Interviewer: The target is a deazaflavin-dependent oxidoreductase of the nitroreductase family, from the Terrabacteria group, with this sequence: MQVDIQNFADEDFCYLTTIGRRSGKPHTIEIWFAAHGTTLYLLSGGRDKADWVKNMRQQPAVQVKLATHTYTGQARILTAGTEDELARQIVFAKYTPRSTDDLTGWSNDSLAVAIDLHNEVQ

The starting design is a 92-residue minibinder: MRSLGERIYDAYLDVRETEGEERAVALMRRLLRAVLANPRVQAYLESQPPLVRHSLRRMVEYFEEPEVRRDIELDDLIFILVFNAAAAALER

Structure prediction before any mutation:
Amino acid sequence: MQVDIQNFADEDFCYLTTIGRRSGKPHTIEIWFAAHGTTLYLLSGGRDKADWVKNMRQQPAVQVKLATHTYTGQARILTAGTEDELARQIVFAKYTPRSTDDLTGWSNDSLAVAIDLHNEVQ
Amino acid sequence: MRSLGERIYDAYLDVRETEGEERAVALMRRLLRAVLANPRVQAYLESQPPLVRHSLRRMVEYFEEPEVRRDIELDDLIFILVFNAAAAALER
Repeated sequence: MQVDIQNFADEDFCYLTTIGRRSGKPHTIEIWFAAHGTTLYLLSGGRDKADWVKNMRQQPAVQVKLATHTYTGQARILTAGTEDELARQIVFAKYTPRSTDDLTGWSNDSLAVAIDLHNEVQ
Repeated sequence: MRSLGERIYDAYLDVRETEGEERAVALMRRLLRAVLANPRVQAYLESQPPLVRHSLRRMVEYFEEPEVRRDIELDDLIFILVFNAAAAALER
């Protein structure tokens, strides 16, 4: 079933829940995102040191809460190419006007992640 | 070159990995208290856009109030927004 998340594109945060790679328990992070179609793009400045990245590498099935709605999703680590560049560009464009900092270095150096949303739950 | 906030986040993750969460939190609590003790820094941070002020509140809740607010982890952008702005305030 096709989800429609465009009403949430302006939200400052999503809540990403991954499965803890050691504990097996849900682990949630409040994080910036940019929506493109039914895919969310996220950047990790901690790259592979961040718990949420380590968790999704082991279990790419995740959940994302956008406002009051929760969706299942599948995470993909981006490495290079057009989608990786798009992810960096749209996150940078969304958050630069909401910030007092120059996000160029962060957006270029971070690890990009795509989350393809599938179905709303609850 | 990585910014101050990025370097602080990297250090926090490294200490958490090598010395454990309680040690990393204790160090961050001391750093945050030292930074906010400067009234110019505090005033500057409170004058910033809503996303920066939200980031400051989340950081204070996370490091000063561990029992209530640690169930939702902090992203690196919170460190960037708070500590880069604090550094800018010190340069003024």

How does it sit?

Designer: Binder helix 1 runs past target residues G46 to K54. Helix 4 sets L51 among the target's F13, W32 and Y95, the loop around binder E73 follows the target strand from H27 to I31, and helix 5 lies against target W32 and W106. All structures here are computed, and every verdict on binding comes from a predicted interface score, not a measurement.

Interviewer: With that as the baseline, what do L51->W and H54->N do?

Designer: The modelled interaction gets much weaker. Binder L51 nestles among target D12, F13, W32, Y95 and R98. Tryptophan keeps only F13 and R98, perhaps being too bulky, despite a new hydrogen bond to R98's backbone. Also on helix 4, N54 gives up histidine's contact with target F13 and hydrogen bond to E30. Either change could be responsible.

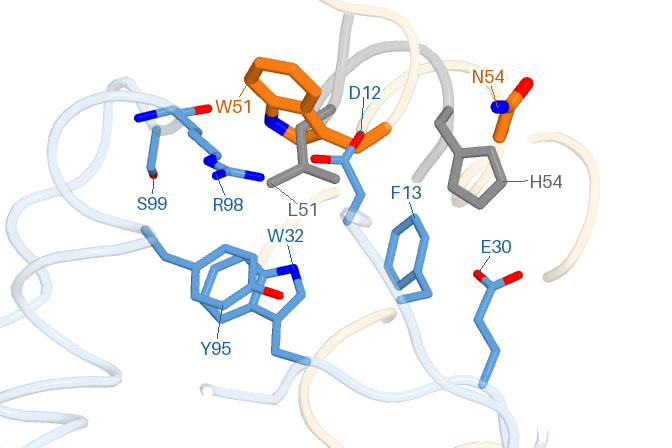
L51->W and H54->N near target F13, E30, W32 and R98, with old side chains gray, new ones orange and target residues blue. These views use one predicted model apiece and draw its polar contacts as dashes; the discussion ignores those that don't recur across predictions.

Interviewer: What about L13->Q with P49->N?

Designer: That mutant is far inferior by the score. In the baseline, L13 on helix 1 leans against target K49, and the loop residue P49 against target T100. The mutant cannot be placed reliably, so lost nonpolar contact or a loosened loop is only a guess.

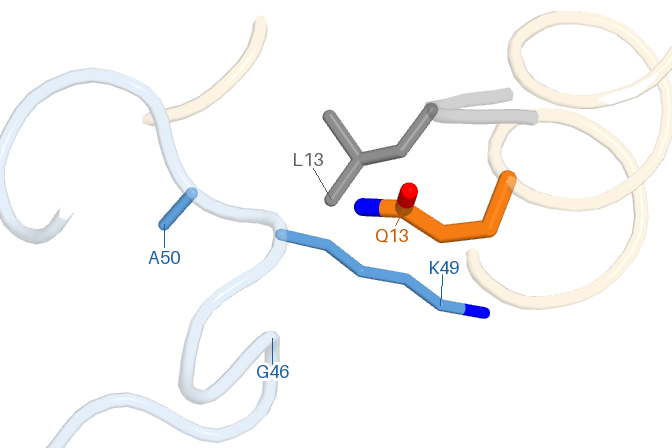
L13->Q, overlaid on the baseline pose, near target G46, K49 and A50.

Interviewer: And L77->F with I80->E, in helix 5?

Designer: Predicted binding falls sharply. Phenylalanine keeps leucine's contacts with target W32 and W106 and adds L103. Glutamate, however, abandons isoleucine's contact with W106 and brings a negative charge near target D101. That is a plausible cost, though neither change is isolated.

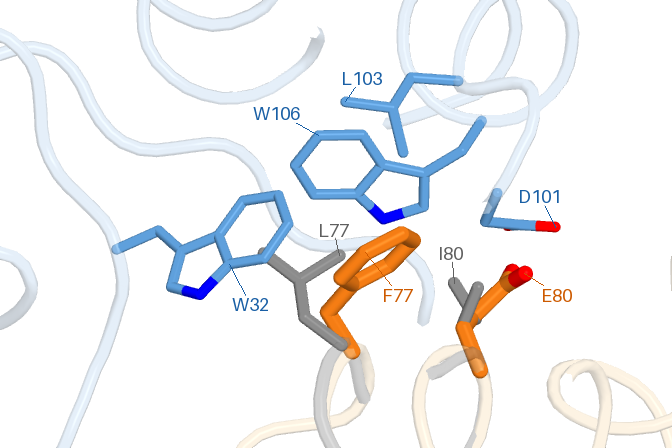
L77->F and I80->E beside target W32, D101, L103 and W106.

Interviewer: How do R16->I and E73->R fare?

Designer: The modelled interaction gets weaker. Binder E73 sits near the like-charged target D51, and arginine makes a salt bridge there instead, but it loses the hydrogen bond to target H27. Meanwhile, I16 forfeits helix 1's own bridge to D51, so that pairing has merely moved.

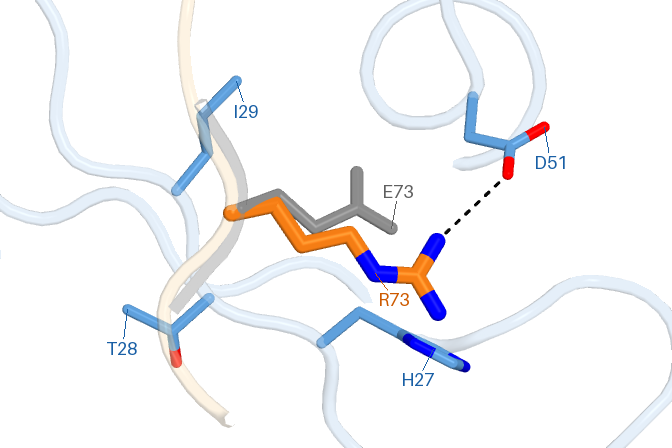
E73->R with target H27, T28, I29 and D51.

Interviewer: What happens with L77->P and N84->L?

Designer: By the score, this mutant is inferior. Proline still touches target W32 and W106. Further along helix 5, leucine stays against target D101 but cannot supply asparagine's hydrogen bond. That loss may matter, though the pair leaves proline's effect unresolved.

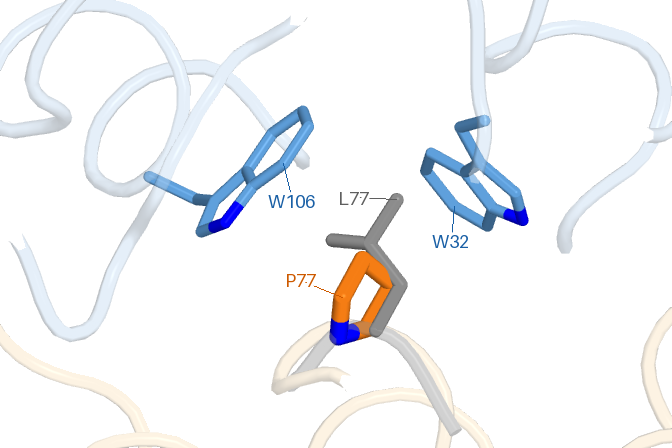
L77->P beside target W32 and W106.

Interviewer: And E21->D alone?

Designer: The modelled interaction becomes much weaker. Neither residue at this helix 2 position holds a contact with the target, yet binder H54 loses its hydrogen bond to target E30, and binder D76 its packing against G45. Aspartate suits helices less well than glutamate, but the contacts don't explain how the effect travels.

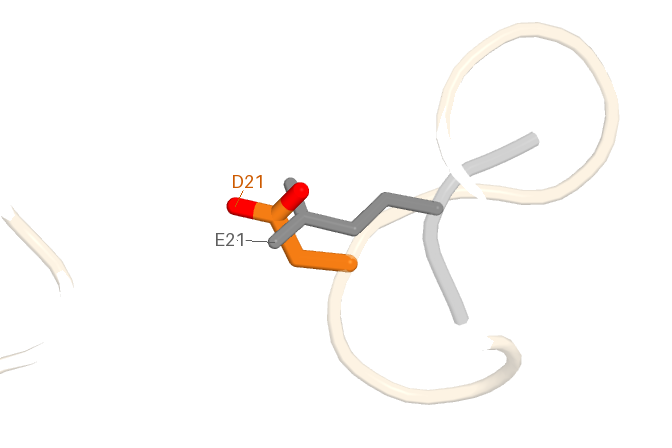
E21->D, with no target residue near enough to show.

Interviewer: What of D14->E with H54->R?

Designer: The score is essentially unchanged, so the baseline stays. On helix 1, E14 drops aspartate's salt bridge with target K49. R54 keeps the contact with target F13 and replaces the hydrogen bond to E30 with a salt bridge. The effects may cancel, or both may be small.

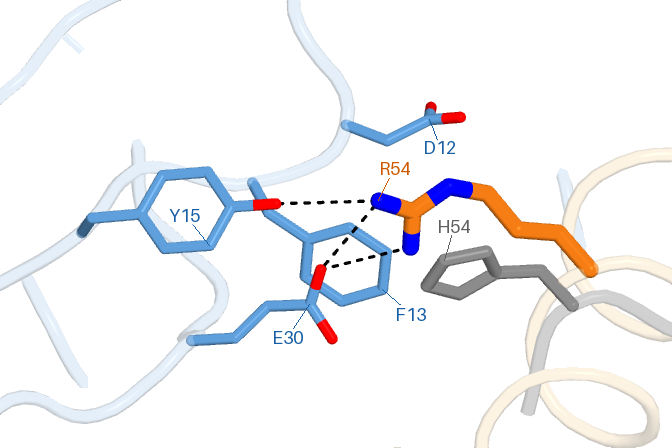
H54->R among target D12, F13, Y15 and E30.

Interviewer: Suppose we take H54->G and R58->M?

Designer: The result is far inferior by the score. Both original helix 4 residues engage target E30, by a hydrogen bond and a salt bridge, and neither replacement can do likewise. Glycine may also loosen the helix. With the mutant's position uncertain, these remain inferences.

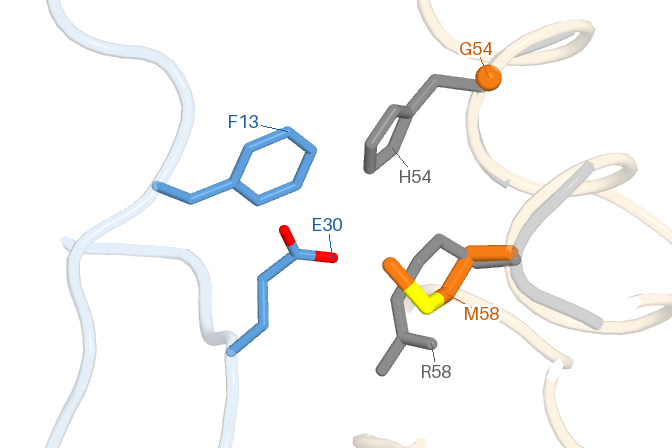
H54->G and R58->M, overlaid on the baseline pose, near target F13 and E30.

Interviewer: How about Q48->R?

Designer: Predicted binding weakens greatly. Glutamine in this loop hydrogen-bonds to target T100, whereas arginine only grazes it. The longer, charged side chain may fit poorly, though that small difference hardly accounts for the size of the drop.

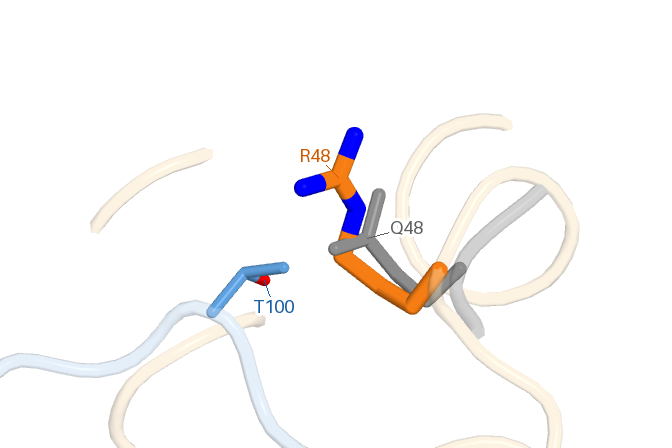
Q48->R beside target T100.

Interviewer: And E6->I together with L51->F?

Designer: Here the modelled interaction is much weaker. I6 on helix 1 loses glutamate's contact with target W106, and F51 loses leucine's whole pocket. Binder L13 also leaves target K49. As with tryptophan, an aromatic ring at 51 may not fit, but both mutants carry a second change.

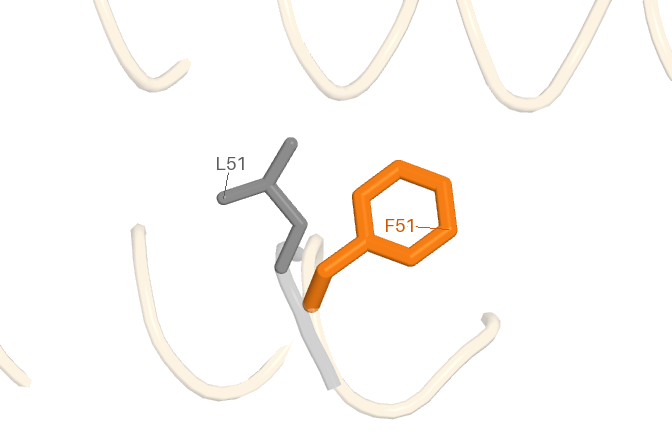
L51->F, with the old binder overlaid on the new pose and no target residue near enough to show.

Interviewer: What does E6->Q do?

Designer: The modelled interaction gets stronger, and this mutant becomes the baseline. Glutamine lies against target G45 instead of W106. Binder D71 gains a backbone hydrogen bond with target T28, and binder E73 one to the backbone of D51, while binder I72 leaves I29 and E30. Shedding the charge while staying polar may let the binder settle differently.

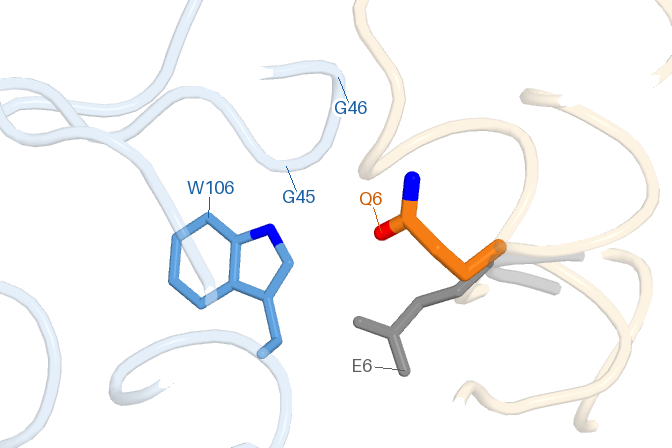
E6->Q near target G45, G46 and W106.

Interviewer: From there, what about E73->K?

Designer: It is far inferior by the score. Glutamate now hydrogen-bonds to target H27 and the backbones of D51 and W52. Lysine loses those bonds, keeping its contacts with H27, T28 and I29. Although a positive charge looks attractive near D51, this site seems to prefer a hydrogen-bond acceptor, which fits the arginine mutant too.

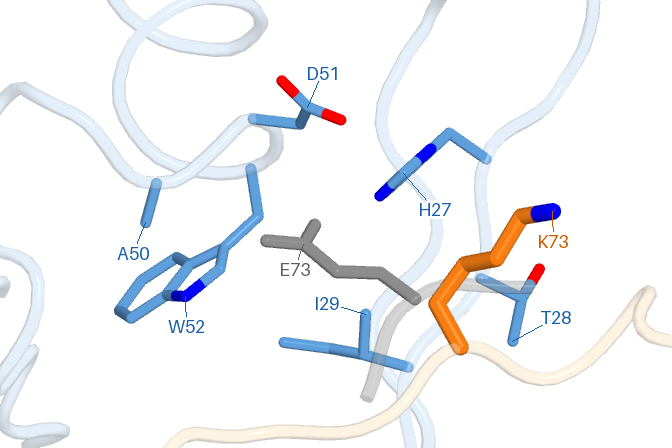
E73->K among target H27, T28, I29, D51 and W52.

Interviewer: And I78->P?

Designer: The modelled interaction weakens. Neither residue has a lasting contact with the target, but the recently gained bonds from binder D71 to target T28 and from binder E73 to target D51 disappear. Proline may distort helix 5 and shift the preceding loop.

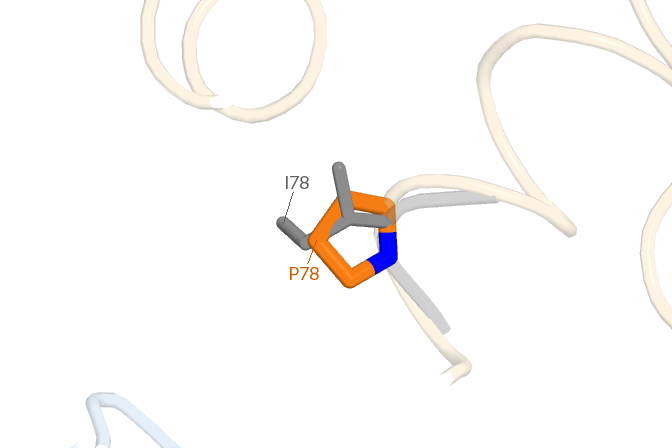
I78->P, with no target residue close enough to appear.

Interviewer: How do R2->N and D71->E compare?

Designer: They leave the design inferior by the score. Near the binder's N-terminus, arginine hydrogen-bonds to the backbone of target G45, despite sitting close to the positive R47. Asparagine merely brushes target D109. In the loop, E71 keeps the backbone bond with target T28. The lost G45 bond is the visible cost, but either change could contribute.

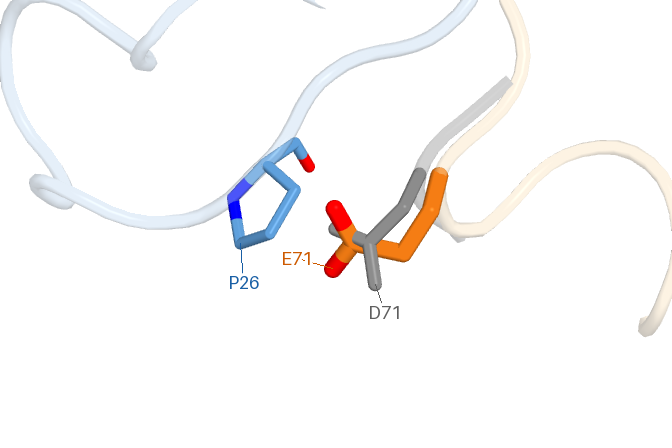
D71->E near target P26.

Interviewer: What follows from E17->S and L74->F?

Designer: A much weaker modelled interaction. Serine on helix 1 loses glutamate's faint contact with target K54. The loop's L74 only skims target I29, and phenylalanine just skims I29 and E30. Elsewhere, binder Q6 leaves target G45 and binder D71 loses its bond to T28, suggesting a shift that the local contacts don't explain.

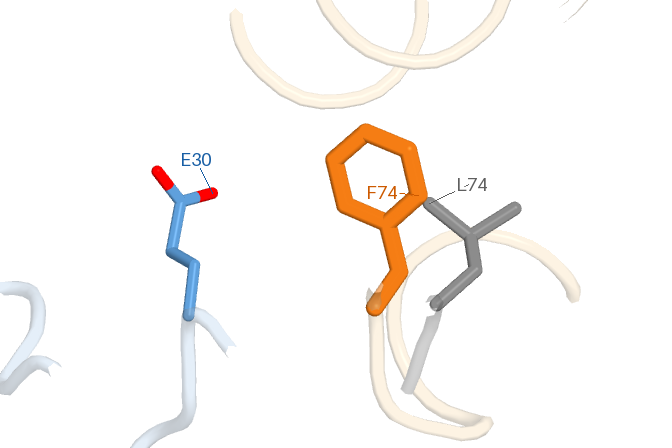
L74->F near target E30.

Interviewer: And I72->T with L77->P?

Designer: This mutant is superior by the score and takes over as the baseline. I72 hardly reaches target T28, whereas threonine hydrogen-bonds to its backbone, although binder E73 loses its own backbone bond there. Proline keeps the contacts with target W32 and W106 and may suit the beginning of helix 5. It also appeared in an inferior mutant, so threonine is a tempting explanation, but it is never tested alone.

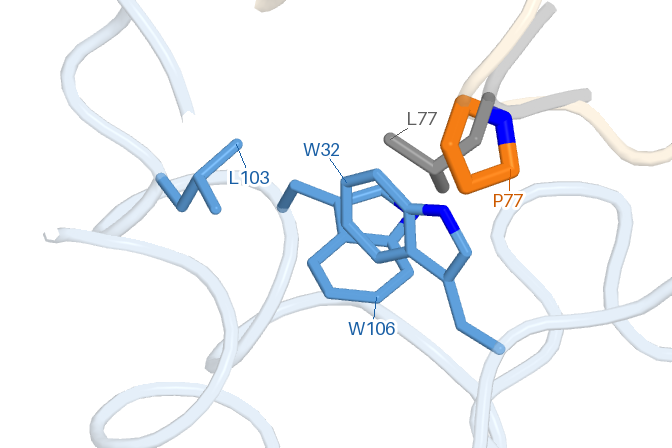
L77->P with target W32, L103 and W106.

Interviewer: What about L51->I and L81->Q?

Designer: The modelled interaction holds about level, and the baseline stands. Isoleucine keeps all of leucine's pocket partners, consistent with a preference for that size of side chain. On helix 5, Q81 still touches target W32 and adds a hydrogen bond to S99, with no net gain for the pair.

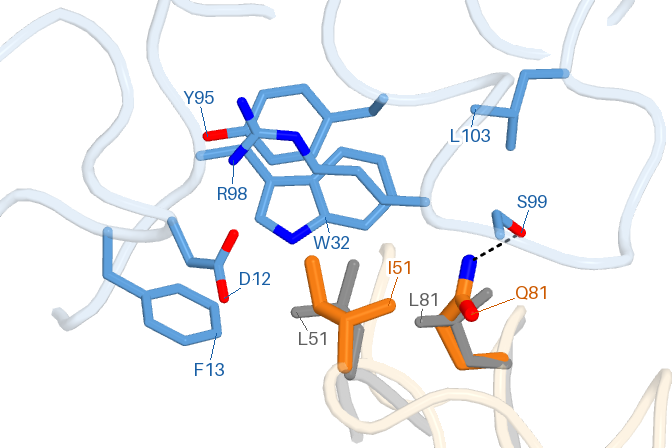
L51->I and L81->Q near target F13, W32, Y95, R98 and S99.

Interviewer: And R2->Y with D76->I?

Designer: Predicted binding drops steeply. Binder D76, on helix 5, hydrogen-bonds to target W106 and the backbone of G45. Isoleucine touches both but bonds to neither. Y2 also lets go of G45, bonding to target D109 instead. Leaving those polar groups without their partners is a likely cost.

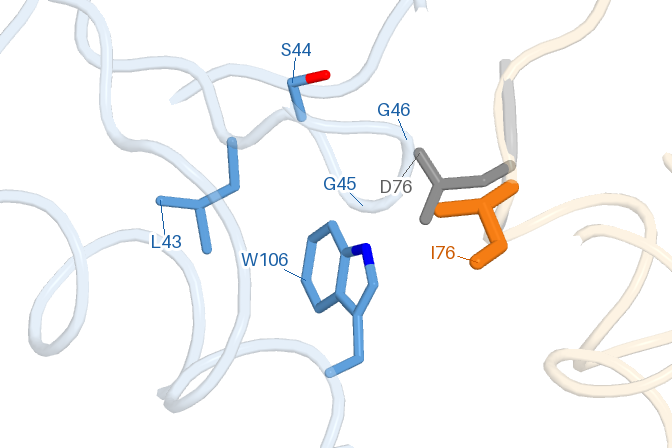
D76->I beside target S44, G45, G46 and W106.

Interviewer: What do R2->H and D75->M give?

Designer: No real difference by the score, so neither is kept. H2 trades target G45 for D109, as tyrosine does, which hints that D76->I was the costlier change in the previous mutant. In the loop, methionine keeps aspartate's contact with target I31 and exchanges I29 for F13 and W32. That nonpolar contact could be masking a loss at position 2.

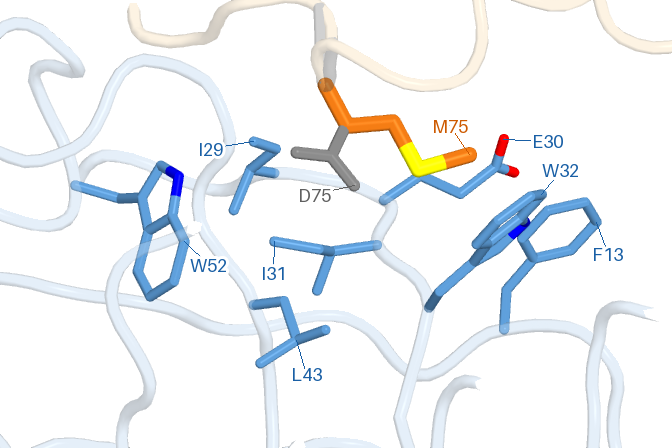
D75->M among target F13, I29, I31 and W32.

Interviewer: Which design comes out best overall?

Designer: The one carrying E6->Q, I72->T and L77->P. It is far superior to the start by the score, and its interface is predicted with confidence. Its sequence is: MRSLGQRIYDAYLDVRETEGEERAVALMRRLLRAVLANPRVQAYLESQPPLVRHSLRRMVEYFEEPEVRRDTELDDPIFILVFNAAAAALER

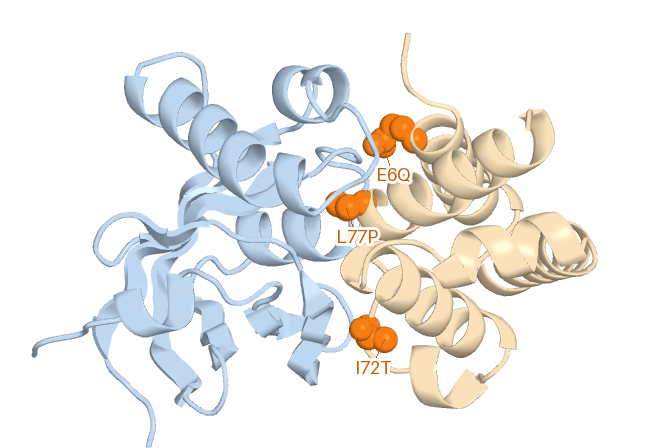
The whole final complex, with the target pale blue, the binder pale orange and side chains that differ from the start as orange spheres.

Interviewer: So what does this target want from a binder?

Designer: The predictions favor leucine or isoleucine at binder position 51, in the pocket around target F13, W32 and Y95, and nonpolar residues at 77 and 80 against the target's tryptophans. They favor polar partners around those contacts: histidine or arginine at 54 and arginine at 58 for target E30, glutamate at 73 for H27 and the D51 and W52 backbones, aspartate at 76 for G45 and W106, and asparagine at 84 for D101. Glutamine is preferred at 6, and threonine at 72, alongside proline at 77, to meet target T28. Much of this rests on paired changes.

The predictions discourage aromatic rings at 51, a positive charge at 73, arginine at 48 and an acid at 80 beside target D101. They also warn against aspartate at 21 and proline at 78, where positions without a direct contact still appear to support the interface.